# Nanobody mutants against a Kutzneria protease inhibitor

The target is a subtilase-type protease inhibitor from Kutzneria: MLRQLWVASLVLLSAVTVDQQGGVALRADEPQVGSELQLTKVAGAGDTVKRLERVLLCDPVGGDHPYGDAACHDLSVASSDFDHLPGDPNGVCATGSRHYDPVTVSATGIWEGTPITFEKTYDNPCKLRLHTGPVFEF

Starting nanobody, numbered sequentially along its chain: QVQLQESGGGLVQPGGSLRLSCAASGFTISSALMRWYRQAPGEEREFVAFILSGSDITNYADSVKGRFTISRDNGKNTLYLQMNSLKPEDTAVYFCVAFRRGADSSWGQGTQVTVSS

Predicted starting complex, target first:
Amino acid sequence: MLRQLWVASLVLLSAVTVDQQGGVALRADEPQVGSELQLTKVAGAGDTVKRLERVLLCDPVGGDHPYGDAACHDLSVASSDFDHLPGDPNGVCATGSRHYDPVTVSATGIWEGTPITFEKTYDNPCKLRLHTGPVFEF
Amino acid sequence: QVQLQESGGGLVQPGGSLRLSCAASGFTISSALMRWYRQAPGEEREFVAFILSGSDITNYADSVKGRFTISRDNGKNTLYLQMNSLKPEDTAVYFCVAFRRGADSSWGQGTQVTVSS
Repeated sequence: MLRQLWVASLVLLSAVTVDQQGGVALRADEPQVGSELQLTKVAGAGDTVKRLERVLLCDPVGGDHPYGDAACHDLSVASSDFDHLPGDPNGVCATGSRHYDPVTVSATGIWEGTPITFEKTYDNPCKLRLHTGPVFEF
Repeated sequence: QVQLQESGGGLVQPGGSLRLSCAASGFTISSALMRWYRQAPGEEREFVAFILSGSDITNYADSVKGRFTISRDNGKNTLYLQMNSLKPEDTAVYFCVAFRRGADSSWGQGTQVTVSS
């Protein structure tokens, strides 16, 4: 009597490949929410303001970003922390590119299922490039 | 074959409303990041609104925030733009665009919206 109950429990556990109950988050058939970002760059002042926008999709790369593979890579390395992007560590700003010429960048969307909102103003386009590398290079 | 077809444009008075539709074929609209753009004569193309794939997270250009609403009906495979409190500066050709992972972007041909007295 006890062995039959034990055997029935073991058979049910052994046959678990048929159907899994409960909220197992690692099932292969769950929708994958990838990474989808709108990236914006605004430069200039007054009547000469220029706004540029790009869609960046990752895993796999998509959208209209001209350097999408590099941007997705750098964001992955930084875990979507835009303040700590790898940037352009070998870049230098020539004297003529160091003047105050503010550029504001932003990102809105989802990174690996987590909502993202980011906005920052850099003193000039060269500093933007040094800090953000390919991510806002458009 | 992926196709996007806009409709619902026309002539409307200031303060009026229009609803634009973008019917999609060849892909499931909920699997794409969908955007509306607009372009007025002699001007660069301007972002209007987007809706993320698989969710209802949306965003809007400041110039339309509070007046325009982007939405989709997955049963009809159709994207919408509800435009209220229309102004003359909203006059443009409006385009819907689909961005899918691993594919080039797909554009509709556009629909004209004219806001004039």

The structures and binding effects described here, however plausible, are computed predictions rather than measurements.

1. Does D104->G make the binder stick better to the target? Prediction: No, binding stays roughly where it was. In the binder's CDR3, D104 has no lasting contact with the target. Glycine just grazes target G63, and neighboring binder A103 gains a backbone-to-backbone hydrogen bond with that residue. The extra bond brings no clear benefit, so the starting design remains the baseline.

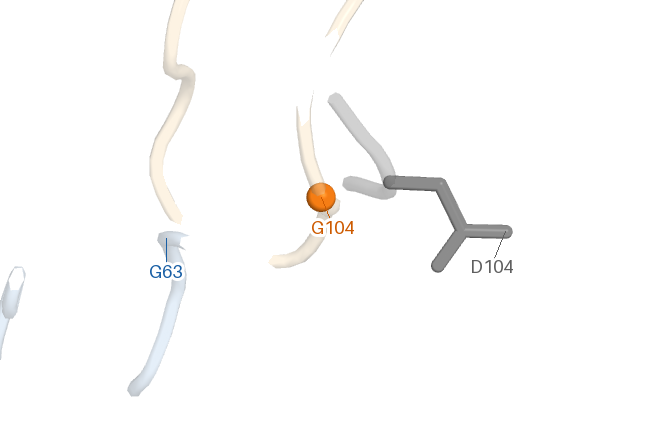
D104->G beside target G63, with the old side chain in gray, the new in orange and target residues in blue. In every panel, a dashed line is a polar contact in that particular model; the discussion ignores those that don't recur across predictions.

2. Does S55->G/F99->N/R101->K improve binding, or is it a liability? Prediction: It is a serious liability. In the baseline, binder S55 in CDR2 only brushes target I110, but two CDR3 residues do much more. Binder F99 rests against target V55, G63 and D64. Binder R101 lies along target G34, L57 and P60, hydrogen-bonds to the backbone of S35 and C58, and forms a salt bridge with E36. The mutant cannot be placed reliably on the target. Disruption of CDR3 is a likely cause, though no change is isolated.

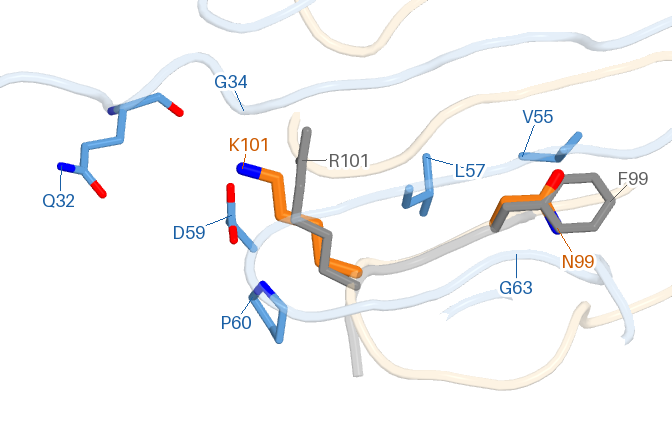
R101->K and F99->N overlaid on the baseline pose, near target V55, L57, P60 and G63.

3. Does the R101->N mutant hold on to the target more tightly? Prediction: Seemingly not; its grip loosens. No dependable binding arrangement emerges, so the new contacts are unknown. Asparagine can donate hydrogen bonds, but it is uncharged and much shorter than arginine, and probably cannot reach from CDR3 to the backbone of target S35 and C58.

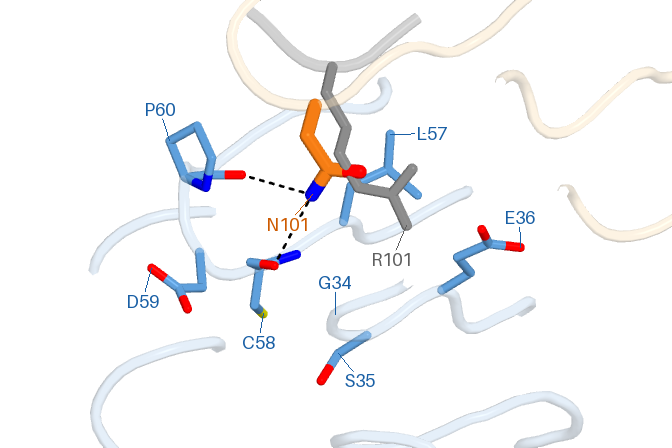
R101->N with target G34 through E36 and L57 through P60.

4. Is binding to the target diminished in the R35->N/F99->L/R101->K mutant? Prediction: Yes, greatly diminished. Binder R35 in CDR1 normally hydrogen-bonds to target Q38 and leans on V55. This mutant shortens that side chain while removing the aromatic ring and the arginine head group from two CDR3 contacts. Its position on the target is uncertain, and any of the three changes could contribute.

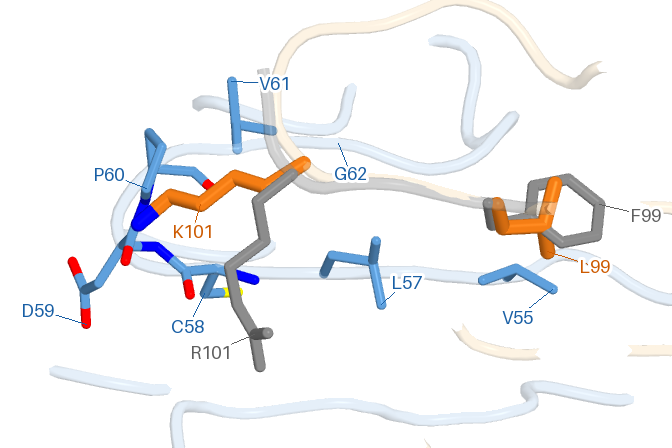
R101->K and F99->L overlaid on the baseline pose, near target V55 and L57 through G62.

5. Does R101->E make the binder stick better? Prediction: No, it makes binding much worse. The modelled complex is too uncertain to show new contacts. Glutamate puts a negative charge where the CDR3 arginine pairs with target E36, and its side chain cannot donate hydrogen bonds to backbone carbonyls. Both features plausibly make it a poor match.

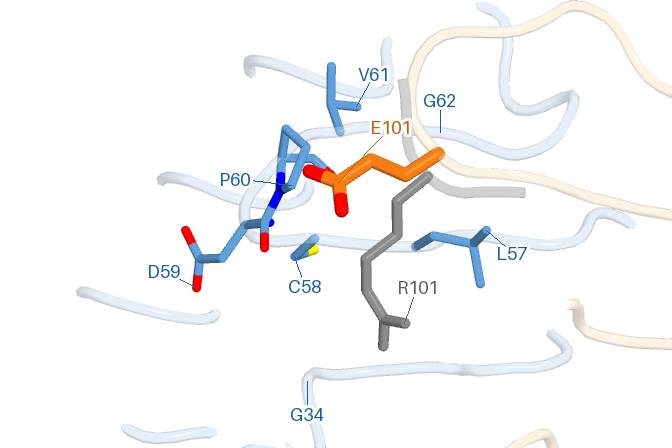
R101->E overlaid on the baseline pose, near target G34 and L57 through G62.

6. Does I29->F/L33->F/F99->D improve binding, or is it a liability? Prediction: It is a major liability. In the baseline's CDR1, I29 makes no persistent contact and L33 touches target V55. The mutant has no trustworthy placement. Replacing binder F99 with aspartate would put a negative charge near hydrophobic V55 and acidic D64 of the target, but that effect cannot be separated from the two CDR1 changes.

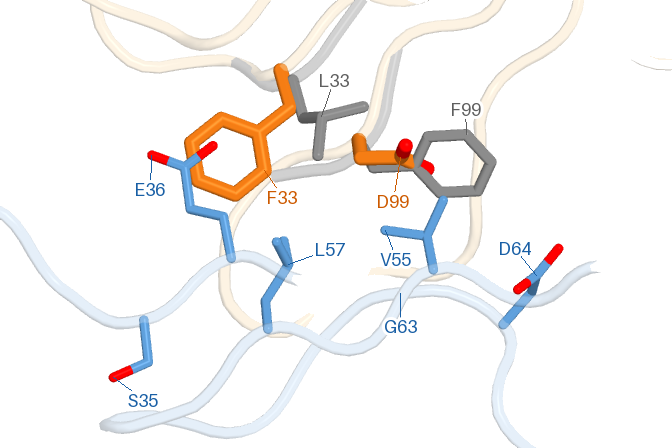
F99->D and L33->F overlaid on the baseline pose, near target E36, V55, L57 and D64.

7. Does the R35->E/F50->I/S53->D mutant hold on more tightly? Prediction: Seemingly not; its grip loosens sharply. In the baseline's CDR2, F50 covers target Q38 and T108, while S53 hydrogen-bonds to target E36 through both backbone and side chain. How the mutant sits is unresolved. It removes a ring, reverses the charge of the CDR1 partner of target Q38, and brings two acidic groups toward target E36 and E53, so poorer packing and repulsion are both possible.

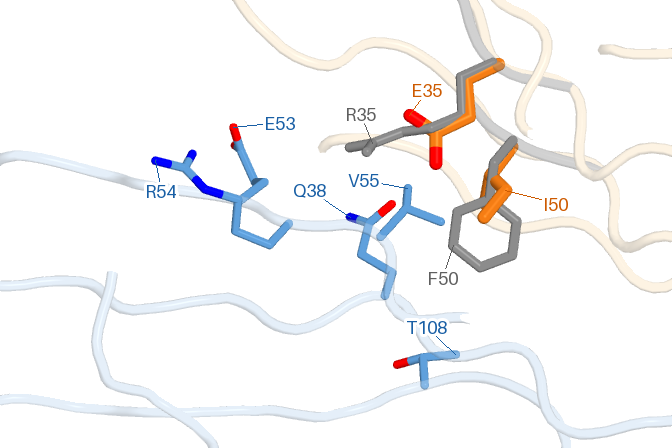
R35->E and F50->I overlaid on the baseline pose, near target Q38, E53, V55 and T108.

8. Is binding diminished in the N59->T mutant? Prediction: No, it is essentially undiminished. Binder N59 in CDR2 sits against target T108, whereas threonine makes only a glancing contact. This position appears to tolerate another small polar residue, but with no gain the baseline keeps asparagine.

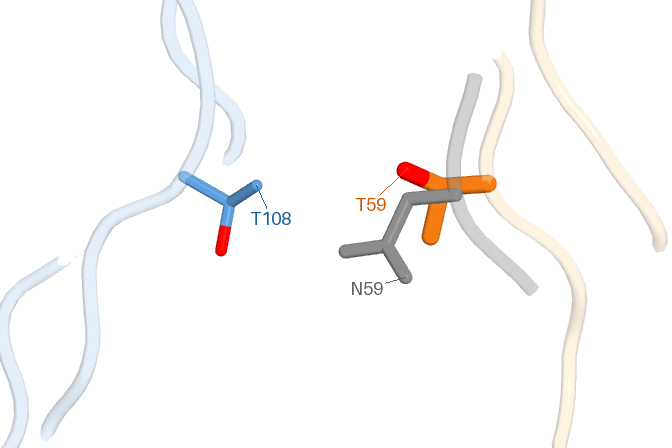
N59->T beside target T108.

9. Does L33->V/S53->V/R101->K make the binder stick better? Prediction: No, it makes binding worse. The changes shorten the CDR1 side chain touching target V55, remove the CDR2 hydroxyl bonded to target E36, and replace the CDR3 arginine. No reliable complex shows which matters most. Lysine keeps the charge with fewer hydrogen-bonding options, but appears only alongside other changes, so its own cost is unknown.

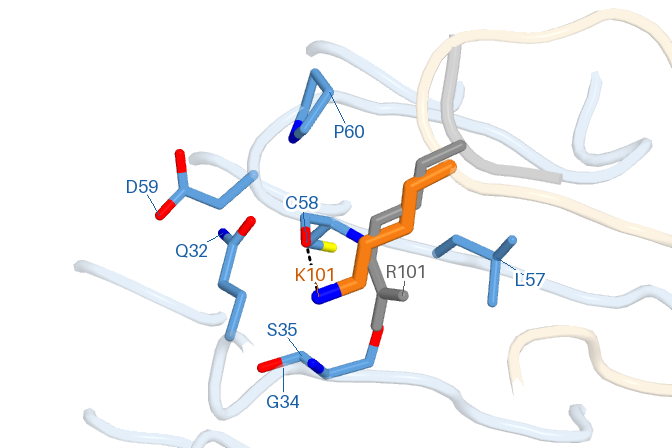
R101->K with target Q32, G34, S35 and L57 through P60.

10. Does R101->L improve binding, or is it a liability? Prediction: It is a severe liability. The mutant's contacts cannot be assigned with confidence, but leucine has neither charge nor side-chain hydrogen bonds to offer. Taken with asparagine and glutamate, it suggests that this CDR3 site depends on arginine's combination of reach, positive charge and hydrogen-bond donors.

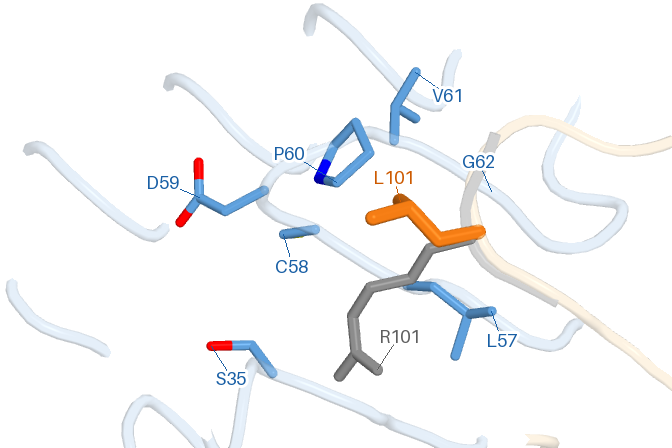
R101->L overlaid on the baseline pose, near target S35 and L57 through G62.

11. Does the G102->L mutant hold on to the target more tightly? Prediction: Seemingly yes. Binder G102 in CDR3 makes a backbone-to-backbone hydrogen bond with target V61. Leucine keeps it and adds contact with target P60, whose nonpolar ring is a plausible partner for a hydrophobic side chain. Binder R101 also gains a hydrogen bond to the backbone of target P60, and binder R35 a salt bridge with target E53. This mutant becomes the baseline.

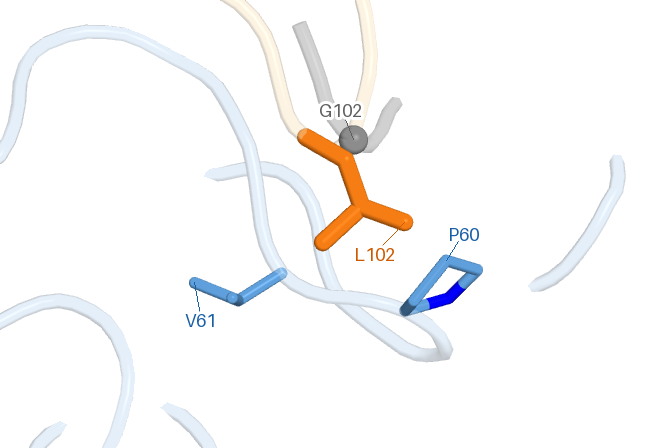
G102->L beside target P60 and V61.

12. Is binding diminished in the R35->K mutant? Prediction: No; it is greatly enhanced. In CDR1, R35 hydrogen-bonds to target Q38, presses against Q38 and V55, and pairs with target E53. Lysine retains the hydrogen bond and the V55 contact but gives up the rest. The slimmer side chain may fit more comfortably, although the contacts alone do not explain so large a gain. K35 joins L102 in the baseline.

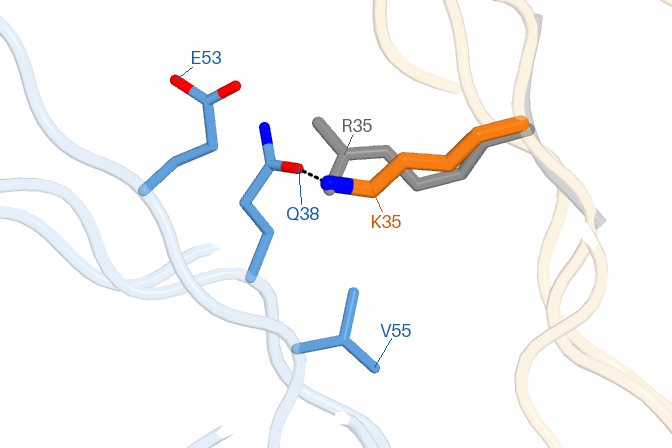
R35->K with target Q38, E53 and V55.

13. Does S30->A make the binder stick better? Prediction: No, binding stays about the same. Neither serine nor alanine at this CDR1 position engages the target consistently, which fits the neutral result. Binder G54 picks up a backbone hydrogen bond to target E36 without evident benefit, and the baseline keeps S30.

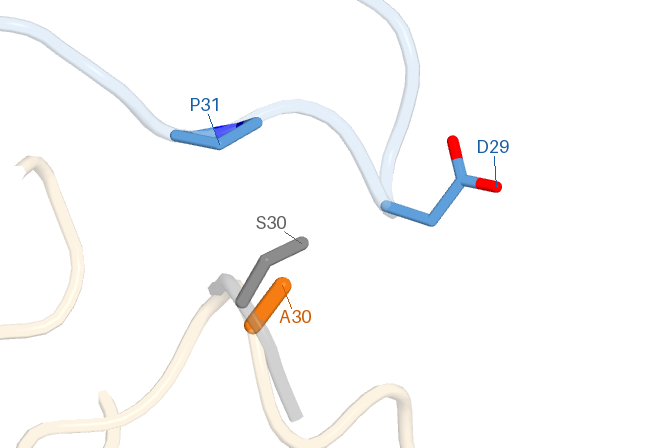
S30->A with target D29 and P31.

14. Does L33->F/S55->T/D104->G improve binding, or is it a liability? Prediction: It improves binding. In CDR1, L33 now touches target V55 and L57, and the broader phenylalanine reaches E36 as well. Binder position 55 has no stable contact before or after. Binder G104 skims target G63, and binder A103 again gains its backbone bond there. Since D104->G alone is neutral in the starting design, the ring is a tempting explanation, but its effect is not isolated. All three changes enter the baseline.

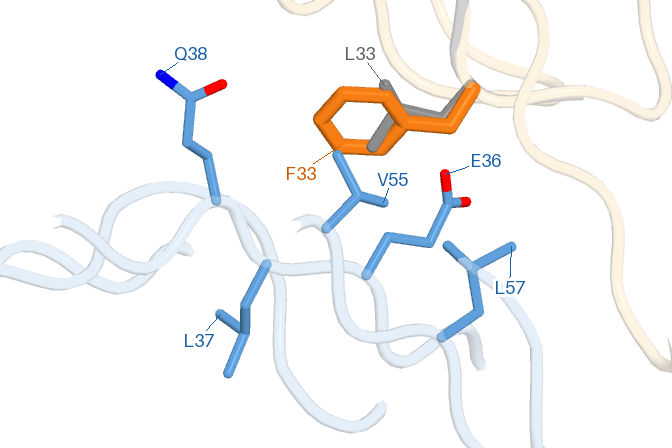
L33->F with target E36, L37, Q38, V55 and L57.

15. Does the F33->Y mutant hold on more tightly? Prediction: Seemingly not; its grip becomes far weaker. Tyrosine in CDR1 meets the same target residues, E36, V55 and L57, and binder K35 gains a salt bridge with target E53, so the contacts do not account for the loss. One possibility is that the added hydroxyl is crowded or costly to bury. The baseline keeps F33.

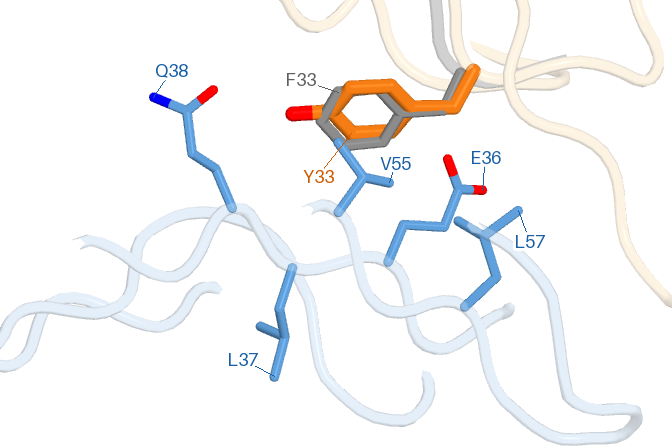
F33->Y with target E36, L37, Q38, V55 and L57.

16. Is binding diminished in the L52->Y mutant? Prediction: Yes, diminished. Both CDR2 side chains lie against target E36, G109 and I110. With tyrosine, however, binder F50 loses contact with target T108, while binder K35 and R101 gain salt bridges to target E53 and E36, respectively. The bulkier ring may shift the fit in a way those charge pairs cannot offset. L52 stays.

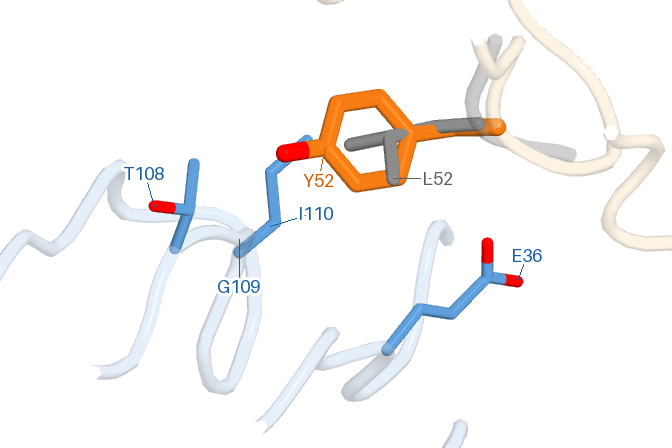
L52->Y with target E36, T108, G109 and I110.

17. Does F33->W/L52->M/F99->L make the binder stick better? Prediction: No, it makes binding much worse. Hydrophobic contacts in all three CDRs change together: a larger ring by target V55 and L57, a more flexible chain by I110, and a smaller side chain by G63 and D64. The mutant finds no convincing placement. Shape seems to matter beyond hydrophobicity, though no single change can be blamed, and the baseline stands.

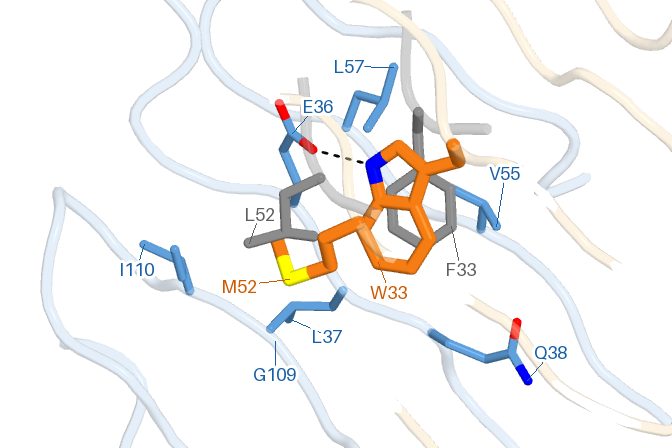
F33->W and L52->M near target E36, V55, L57, G109 and I110.

The best design overall is mutant 14, which carries L33->F/R35->K/S55->T/G102->L/D104->G and is predicted to bind far better than the starting nanobody.

Final sequence: QVQLQESGGGLVQPGGSLRLSCAASGFTISSAFMKWYRQAPGEEREFVAFILSGTDITNYADSVKGRFTISRDNGKNTLYLQMNSLKPEDTAVYFCVAFRRLAGSSWGQGTQVTVSS

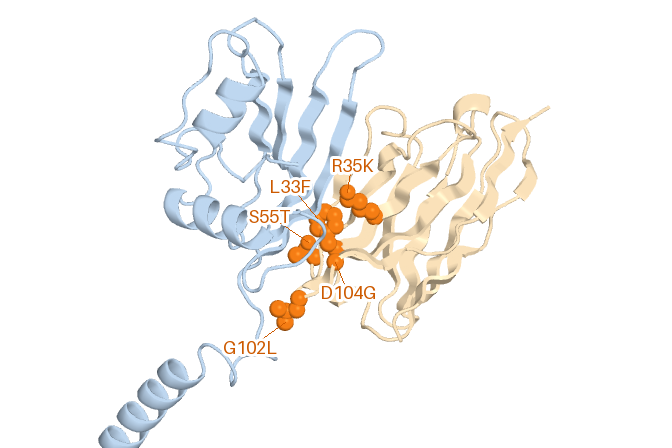
The whole final complex, with the target in pale blue, the binder in pale orange and side chains that differ from the start as orange spheres.

What does this target want from a binder? The predictions favor a close hydrophobic fit across its strands, together with hydrogen bonds to its loop backbone. In CDR3, they favor arginine at 101, which bonds to the backbone of target S35 and C58 and lies along L57 and P60. Its salt bridge with target E36 is absent from the final complex, so reach and hydrogen bonding may matter more than that pairing. Leucine at binder 102 adds contact with target P60, while the backbones of binder L102 and A103 bond to target V61 and G63. Binder F99 covers target V55, G63 and D64 and seems worth keeping, though it is only replaced in combinations.

On the strands, the predictions favor phenylalanine at binder 33 against target E36, V55 and L57, lysine at binder 35 bonded to target Q38, and leucine at binder 52 beside target E36, G109 and I110. Binder F47 and F50 supply aromatic contact with target Q38, while binder S53 and Y37 hydrogen-bond to target E36 and E53, respectively. Binder positions 30, 59 and 104 tolerate the small residues tried.

The predictions argue against asparagine, glutamate or leucine at binder 101, tyrosine at 33 or 52, and replacing several central contact residues at once. Extra salt bridges or hydrogen bonds do not by themselves signal stronger predicted binding, since they appear in improved, neutral and weakened mutants alike.